# Tuning a minibinder against an HPt domain

The binder covers a mostly helical surface on an HPt domain-containing protein from unclassified Desulfobacteraceae. This surface combines a patch of leucine, isoleucine and methionine with asparagines, charged residues and an exposed glycine. All structures and outcomes here are computed rather than measured, so read every effect on binding as a prediction.

Target sequence: MDHILDKQALMDMIDHNADLLKELIRLYLANLPKLMAQIKEGVLKKDGSMIEQPAHALKGMSYNISAQKIASAALTLEKTGRSNDLTQIQENYAVLEKEAQDLENVLNALLQSAG

Starting binder, 83 residues: SLRAEIRALLAELKRSEKPGIREMARELEAALDAGDLDRLDEVKERAVGGDAYGLSEAPESDQRRSFRAFDLMYRYARRVRAQ

Folding the sequences together gives this model.
């Protein structure tokens, strides 16, 4: 759990405000599938410019909730898109997709926890 | 008052070294002054959900003030809508 989402760091940042935590998780989960779809489209079209911006956004919003692993995977996609060197794109996307699924599972579990 | 506390946080954010944070703060202030609660929510969503103002790369003090402001804005909007 801590490797996917640093809950301690997130709770410290928001002064342990449980209502704000739930709001941030809901906002993240609402935006995640849109950004993943935009990145996937850029991967399928082999267009680095289509990858860079949504990867940057995913990285930033993931840092905002202290989700370091997906943020690192998104950073790799951002750099790959910026350089338009897509030789490793399938491997890089597969890592991002796994981290997104893992984080989504953790975030949904947190929403189901008793408040 | 919640409105006064929000304004104090926005005043500090308008002094940020980061232009994106200053822009976010000005947009939030304009929405607050206009009583535009939906606009407050839209700016918050862009700041967090897409990192449109560079919040993730801002100093920790900017991040903490921003999240505090978002919480107070949520509470403020709920009180206004209940009236």
């Amino acid at each position: 759990m801590d490797h996917i989402l640093d809950k301690q760091a997130l709770m410290d940042m928001i002064d342990h405000n449980a209502d704000l935590l739930k709001e941030l998780i809901r906002l993240y989960l609402a935006n995640l599938p849109k950004l993943m779809a935009q990145i996937k489209e850029g991967v399928l079209k082999k267009d680095g410019s289509m990858i860079e911006q949504p990867a940057h956004a995913l990285k930033g919003m993931s840092y905002n909730i202290s989700a370091q692993k997906i943020a690192s995977a998104a950073l790799t996609l951002e750099k790959t898109g910026r350089s338009n060197d897509l030789t490793q794109i399938q491997e890089n996307y597969a890592v991002l997709e796994k981290e997104a699924q893992d984080l989504e599972n953790v975030l949904n579990a947190l929403l189901q926890s008793a408040g | 008052s919640l409105r006064a506390e929000i304004r104090a946080l926005l005043a500090e954010l308008k002094r940020s070294e980061k232009p994106g944070i200053r822009e976010m703060a000005r947009e939030l202030e304009a929405a607050l002054d206009a009583g535009d609660l939906d606009r407050l929510d839209e700016v918050k969503e862009r700041a967090v959900g897409g990192d449109a103002y560079g919040l993730s790369e801002a100093p920790e003090s900017d991040q903490r003030r921003s999240f505090r402001a978002f919480d107070l804005m949520y509470r403020y909007a709920r009180r206004v809508r209940a009236q």

From binder helix 3, K44, E45 and V48 meet target E23, L27 and L24, respectively. The following loop lies over target K59, G60, Y63 and N64. On binder helix 4, R64 and F67 cover the area around target M13, while D71 hydrogen bonds to target N17.

Each mutant is made from the reference, meaning the best design so far. Substitutions are always in the binder, and the residues they contact belong to the target.

## 1. E57N, E60S, F67G, R75K

Loop residue E57 forms a salt bridge with target K59. On helix 4, F67 rests against M13, I14 and L24, while E60 grazes M13 and R75 grazes N17.

The mutant is predicted to bind more weakly, and no reliable pose emerges. Stripping the phenyl ring from a hydrophobic patch is a plausible cause, though the acid facing K59 goes too.

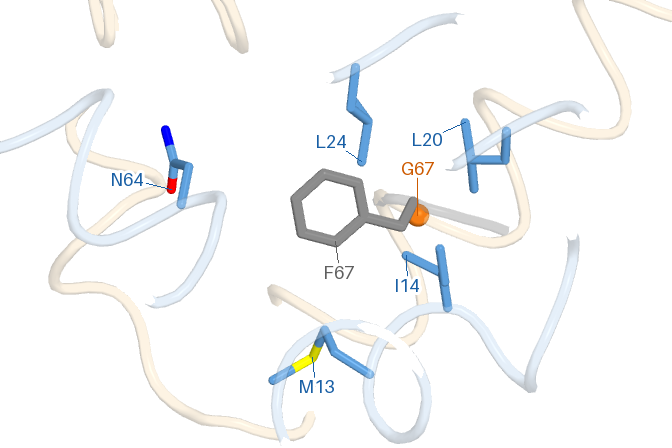
F67G overlaid on the reference pose, with the old side chain in gray, the new residue in orange and target M13, I14, L20 and L24 in blue. The close-ups each come from a single predicted structure, whose polar contacts are dashed; the discussion ignores those that don't recur across predictions.

## 2. E45K, L55V, F67W, Y74H

E45 lies against target L27, and F67 covers M13, I14 and L24. Loop residue L55 only brushes N64, as Y74 on helix 4 does E23.

Predicted affinity is lower. The binder cannot be placed with confidence, so there are no new contacts to read. Tryptophan may be too large for the phenylalanine's site.

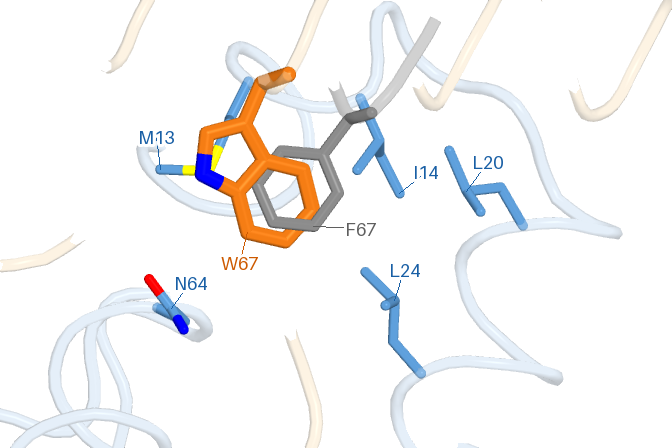
F67W beside target M13, I14, L20 and L24.

## 3. K44L, E45A, D51I, F67Y

K44 makes a salt bridge with target E23, E45 contacts L27, and loop residue D51 sits over G60. F67 occupies the patch around M13.

The result is a large predicted loss, with no dependable pose. Branched isoleucine may fit poorly over G60, and tyrosine may bring a hydroxyl into nonpolar surroundings, but neither effect is isolated.

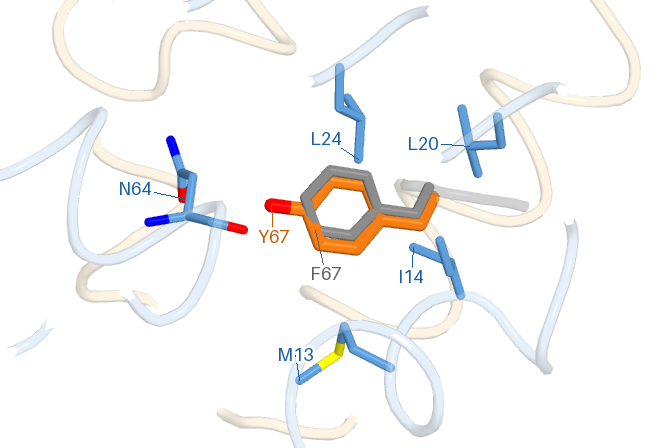
F67Y superimposed on the reference pose, near target M13, I14, L20 and L24.

## 4. R64K, Y74L

Both positions are on helix 4, where R64 leans on target M13 and Y74 hardly reaches E23.

The pair is predicted to boost binding greatly and becomes the reference. Binder K64 keeps the M13 contact, and L74 now packs against E23. Leucine favors helices and may fit the glutamate's methylene groups better than tyrosine does, although the lysine could share the credit.

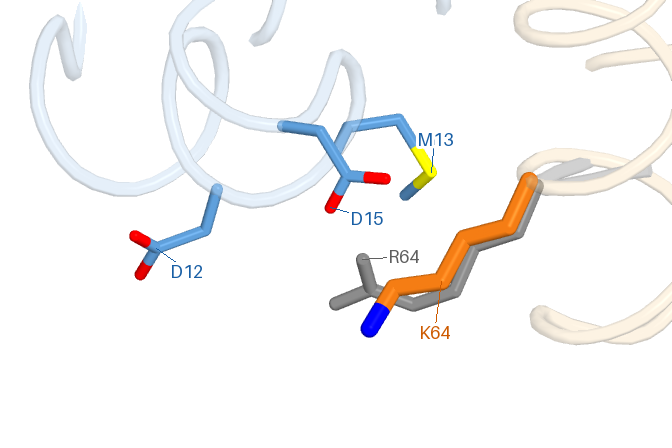
R64K next to target D12, M13 and D15.

## 5. R3L, G50L

R3, on helix 1, has no consistent target contact. G50, on helix 3, lightly touches target A57 and M61.

This mutant is predicted to bind much more weakly. L3 stays out of the interface, L50 skims L35 and A57, and binder V48 gains a backbone hydrogen bond to target N64. These contacts do not explain the loss.

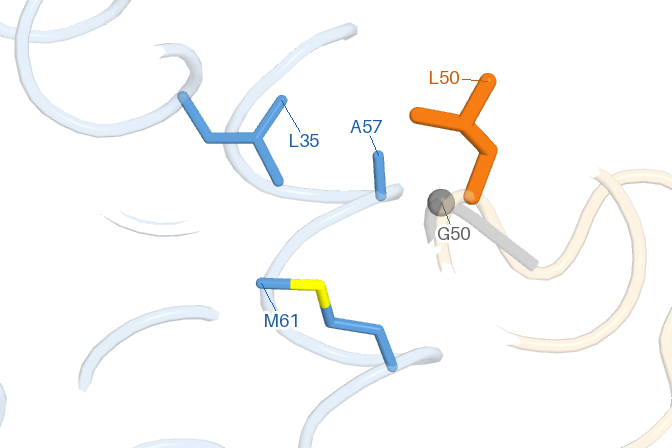
G50L with target L35, A57 and M61.

## 6. E45Y, L55Y, S56K, L74I

In the reference, E45 contacts target L27, L55 contacts N64, and L74 contacts E23. Loop residue S56 lies on G60, its backbone hydrogen bonded to N64.

Predicted affinity is far lower, and the binder's placement is uncertain. Larger side chains may crowd a loop that runs close to the target helix, and isoleucine may suit helix 4 less well than leucine.

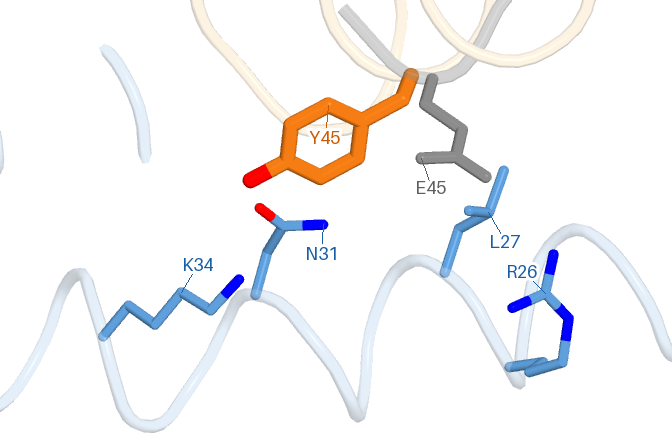
E45Y laid onto the reference pose, with target R26, L27, N31 and K34.

## 7. L28A, E29D, K44F, G50L

L28 and E29, on helix 2, make no lasting target contact. K44 pairs with target E23 but also sits near the positive R26. G50 grazes A57 and M61.

The combination is predicted to strengthen binding, and all four substitutions enter the reference. F44 packs against L24 and L27, while L50 only brushes A57. Binder V48 and G49 gain backbone hydrogen bonds to target N64 and N31, respectively, and F67 reaches L20.

Trading a lysine with mixed electrostatics for a ring against two leucines is the likeliest explanation. G50L also appears in mutant 5, so its own effect remains unclear.

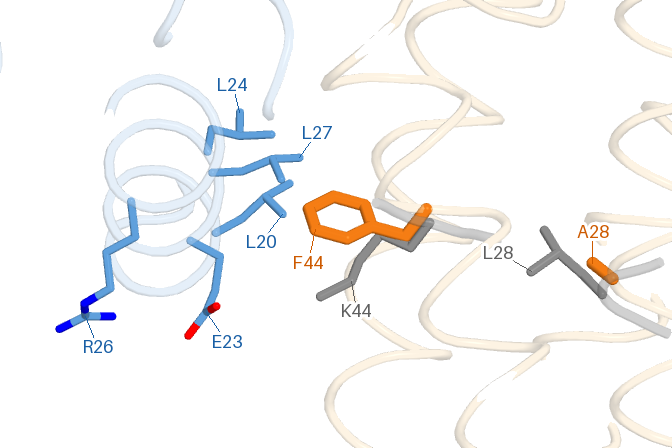
K44F and L28A, shown with target E23, L24, R26 and L27.

## 8. F44L, D51N

F44 covers target L24 and L27. D51 sits on G60 and hydrogen bonds to N64.

These substitutions are predicted to diminish binding. N51 retains both contacts, whereas L44 loses L24 and scarcely meets L27. Binder A47 gains a backbone bond to target N64, but G49 loses its bond to N31. Leucine probably lacks the ring's reach, though removing the charge at 51 may also matter.

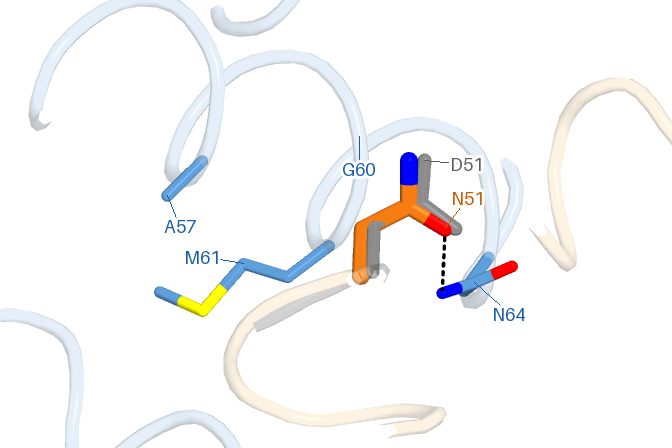
D51N among target A57, G60, M61 and N64.

## 9. D71T, R75Y

On helix 4, D71 hydrogen bonds to target N17, and R75 forms a salt bridge with D19.

A large predicted loss follows, without a trustworthy pose. Tyrosine cannot replace the salt bridge, and threonine may miss N17, which suggests that this polar edge helps anchor the helix.

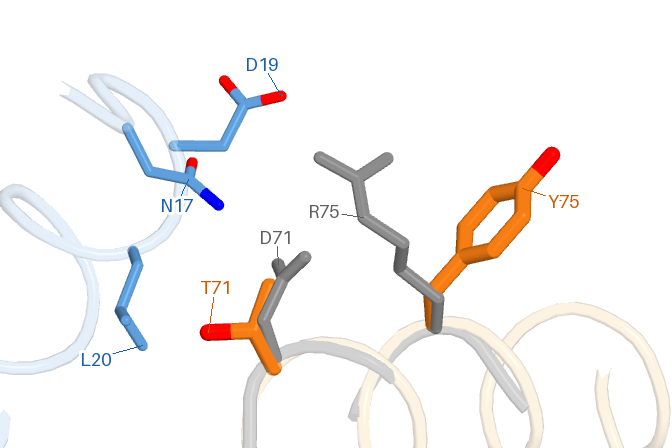
D71T and R75Y overlaid on the reference pose, by target N17, D19 and L20.

## 10. F44M, E45W, V48Y, G49L

All four are on helix 3. F44 and V48 share target L24 and L27, E45 touches L27, and the G49 backbone bonds to N31.

The mutant is predicted to bind far more weakly. W45 keeps L27, Y48 adds packing on N64 and I65 plus a hydrogen bond to the L24 backbone, and L49 meets L27, N31 and M61. However, M44 disengages and the bond to N31 disappears. Binder D51 also loses its bond to N64, L55 its packing there, and F67 its packing on L20. The added bulk may wedge the rest of the interface apart.

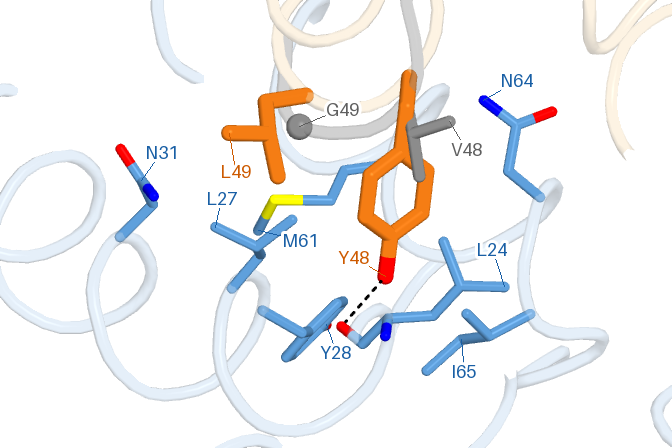
V48Y and G49L with target L24, L27, N31, M61, N64 and I65.

## 11. V48I, D51G, E60Q, D71N

V48 contacts target L24, L27 and N64, and D51 engages G60 and N64. Binder E60 skims M13, while D71 bonds to N17.

Predicted affinity is much lower. I48, Q60 and N71 preserve their predecessors' contacts, but G51 makes only glancing ones. Binder L55 and S56 lose their hold on N64, and S56 on G60, despite new contacts from A47, F67 and N71. Glycine at 51 may leave the loop too loose to stay seated.

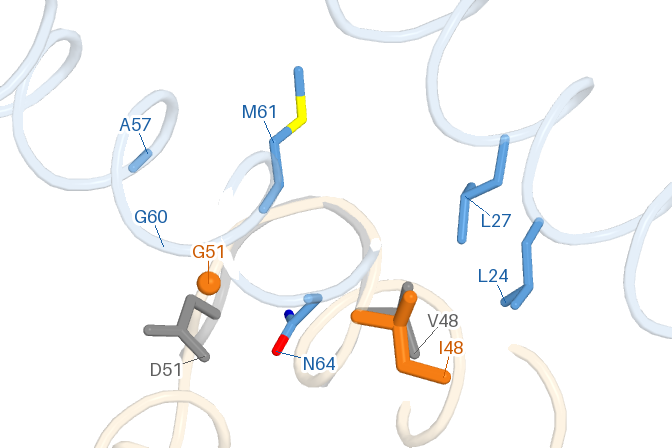
V48I and D51G near target L24, L27, G60 and N64.

## 12. G49A, D51S, L55T, E60R

G49 bonds to target N31 through its backbone, D51 contacts G60 and N64, and L55 rests on N64. Binder E60 is at the fringe of M13.

This set is predicted to weaken binding. A49 packs against L27 and N31, S51 bonds to the A57 backbone, and R60 meets M13. Binder K64 even gains polar contacts with target D12 and D15. Yet T55 hardly reaches N64, and S56 releases G60 and N64, so the gains apparently fail to offset the loosened loop.

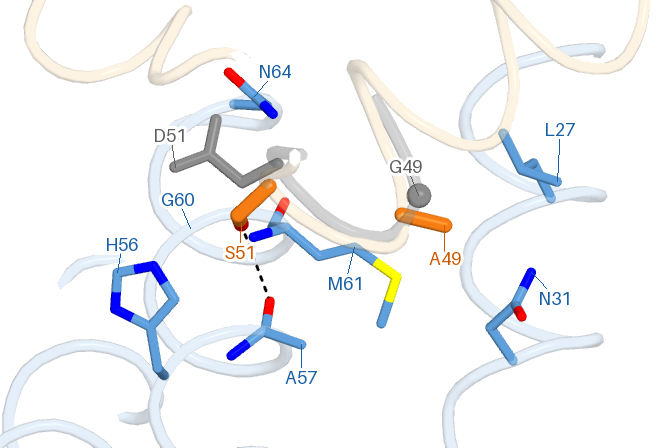
G49A and D51S alongside target L27, N31, A57, G60 and N64.

## 13. A47N, S56W

A47, on helix 3, just brushes target N64. S56 lies on G60 and makes a backbone bond to N64.

The outcome is a predicted loss. N47 gains a backbone bond to N64, and W56 adds Y63 to the serine's contacts, but binder D51 loses its hydrogen bond to N64. That bond may be worth more than the extra aromatic packing.

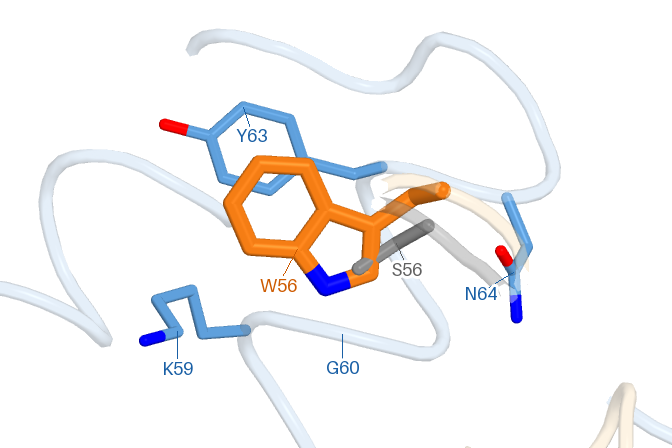
S56W with target K59, G60, Y63 and N64.

## 14. V48T, K64L

V48 nestles against target L24 and L27, with its backbone bonded to N64. Binder K64 lies along M13.

The pair is predicted to diminish binding sharply. L64 still contacts M13, but T48 gives up L27. Some contacts appear elsewhere, including a salt bridge from binder E57 to K59, while L55 loses N64, F67 loses L20, and R75 loses D19. Threonine is shaped like valine, so its hydroxyl beside the leucines is a reasonable suspect, though K64L may contribute.

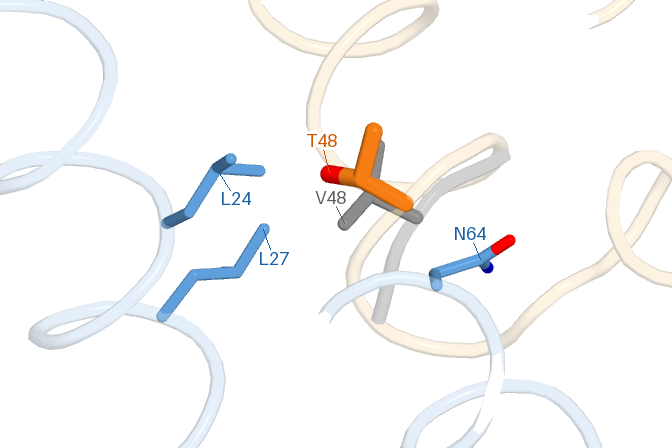
V48T beside target L24, L27 and N64.

## 15. D51E, L55R, E57L, L74F

In the loop, D51 contacts target G60 and N64, L55 leans on N64, and E57 grazes K59. L74 sits against E23.

Binding is predicted to be far weaker, and the model settles on no convincing pose. Longer side chains at 51 and 55 could disrupt the loop's fit, and a ring may suit position 74 poorly.

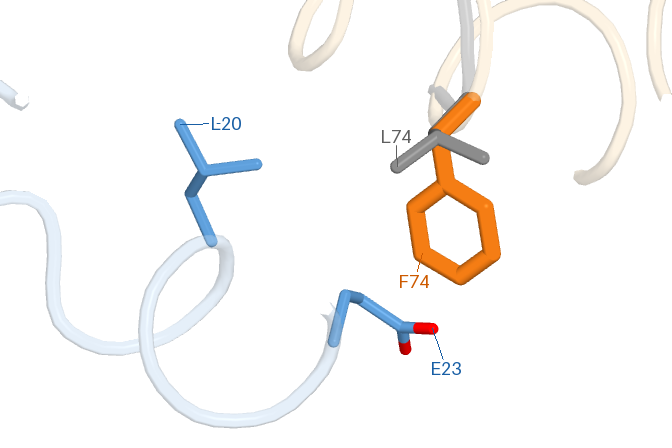
L74F placed on the reference pose, with target L20 and E23.

## 16. A47F, S56E, E60P, R75L

A47 and E60 lightly touch target N64 and M13, respectively. S56 holds G60 and N64, and R75 pairs with D19.

The predicted loss is large, and the bound arrangement is unresolved. Leucine cannot form the salt bridge, proline may disturb helix 4, and the larger residues at 47 and 56 may crowd target N64.

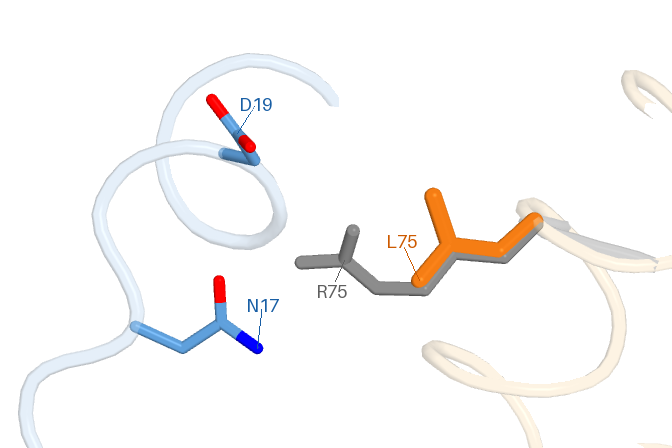
R75L superimposed on the reference pose, near target N17 and D19.

## 17. D51N, L74E

D51 covers target G60 and hydrogen bonds to N64, while L74 rests against E23.

This mutant is predicted to bind much more weakly. E74 puts a negative charge beside E23. N51 keeps G60 but loses the N64 bond, and binder G49 and L55 lose their contacts with N31 and N64, respectively. Because N51 keeps its bond in the milder mutant 8, repulsion from E74 is the likelier cause.

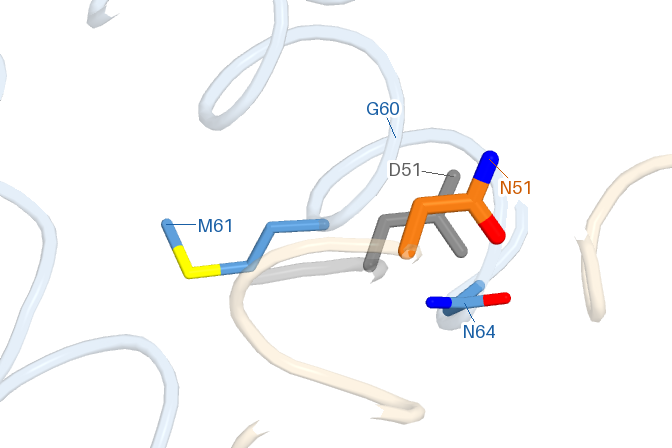
D51N next to target G60, M61 and N64.

## What this target wants from a binder

The best design is mutant 7, which carries L28A, E29D, K44F, G50L, R64K and Y74L. Its interface is modelled with confidence, and its predicted affinity is far higher than that of the starting binder.

Final sequence: SLRAEIRALLAELKRSEKPGIREMAREADAALDAGDLDRLDEVFERAVGLDAYGLSEAPESDQKRSFRAFDLMLRYARRVRAQ

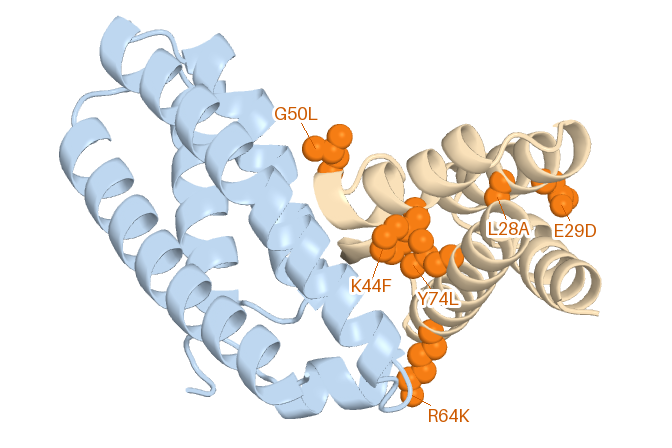
The final complex, with the target in pale blue, the binder in pale orange and side chains that differ from the start as orange spheres.

Every mutant combines substitutions, so preferences at single positions are inferences. The predictions favor a hydrophobic center, with binder F44 and V48 on target L24 and L27, and F67 on M13, I14, L20 and L24. Around it, binder E45 flanks L27, Q63 and K64 flank M13, and L74 offers E23 an uncharged aliphatic side chain.

They also favor a close fit over target G60 and N64, with short polar residues at binder 51 and 56 (aspartate and serine) and leucine at 55. Target N64 hydrogen bonds to D51 and to the backbones of V48 and S56, while the G49 backbone bonds to target N31. At the polar edge, binder D71 meets N17, and R75 and R78 form salt bridges with D19 and E23.

The predictions argue against replacing binder F67, shrinking F44, making position 48 polar or bulky, reshaping the loop, or placing an acid opposite target E23. Added contacts tend to bring no predicted gain when they displace the existing ones around target N64.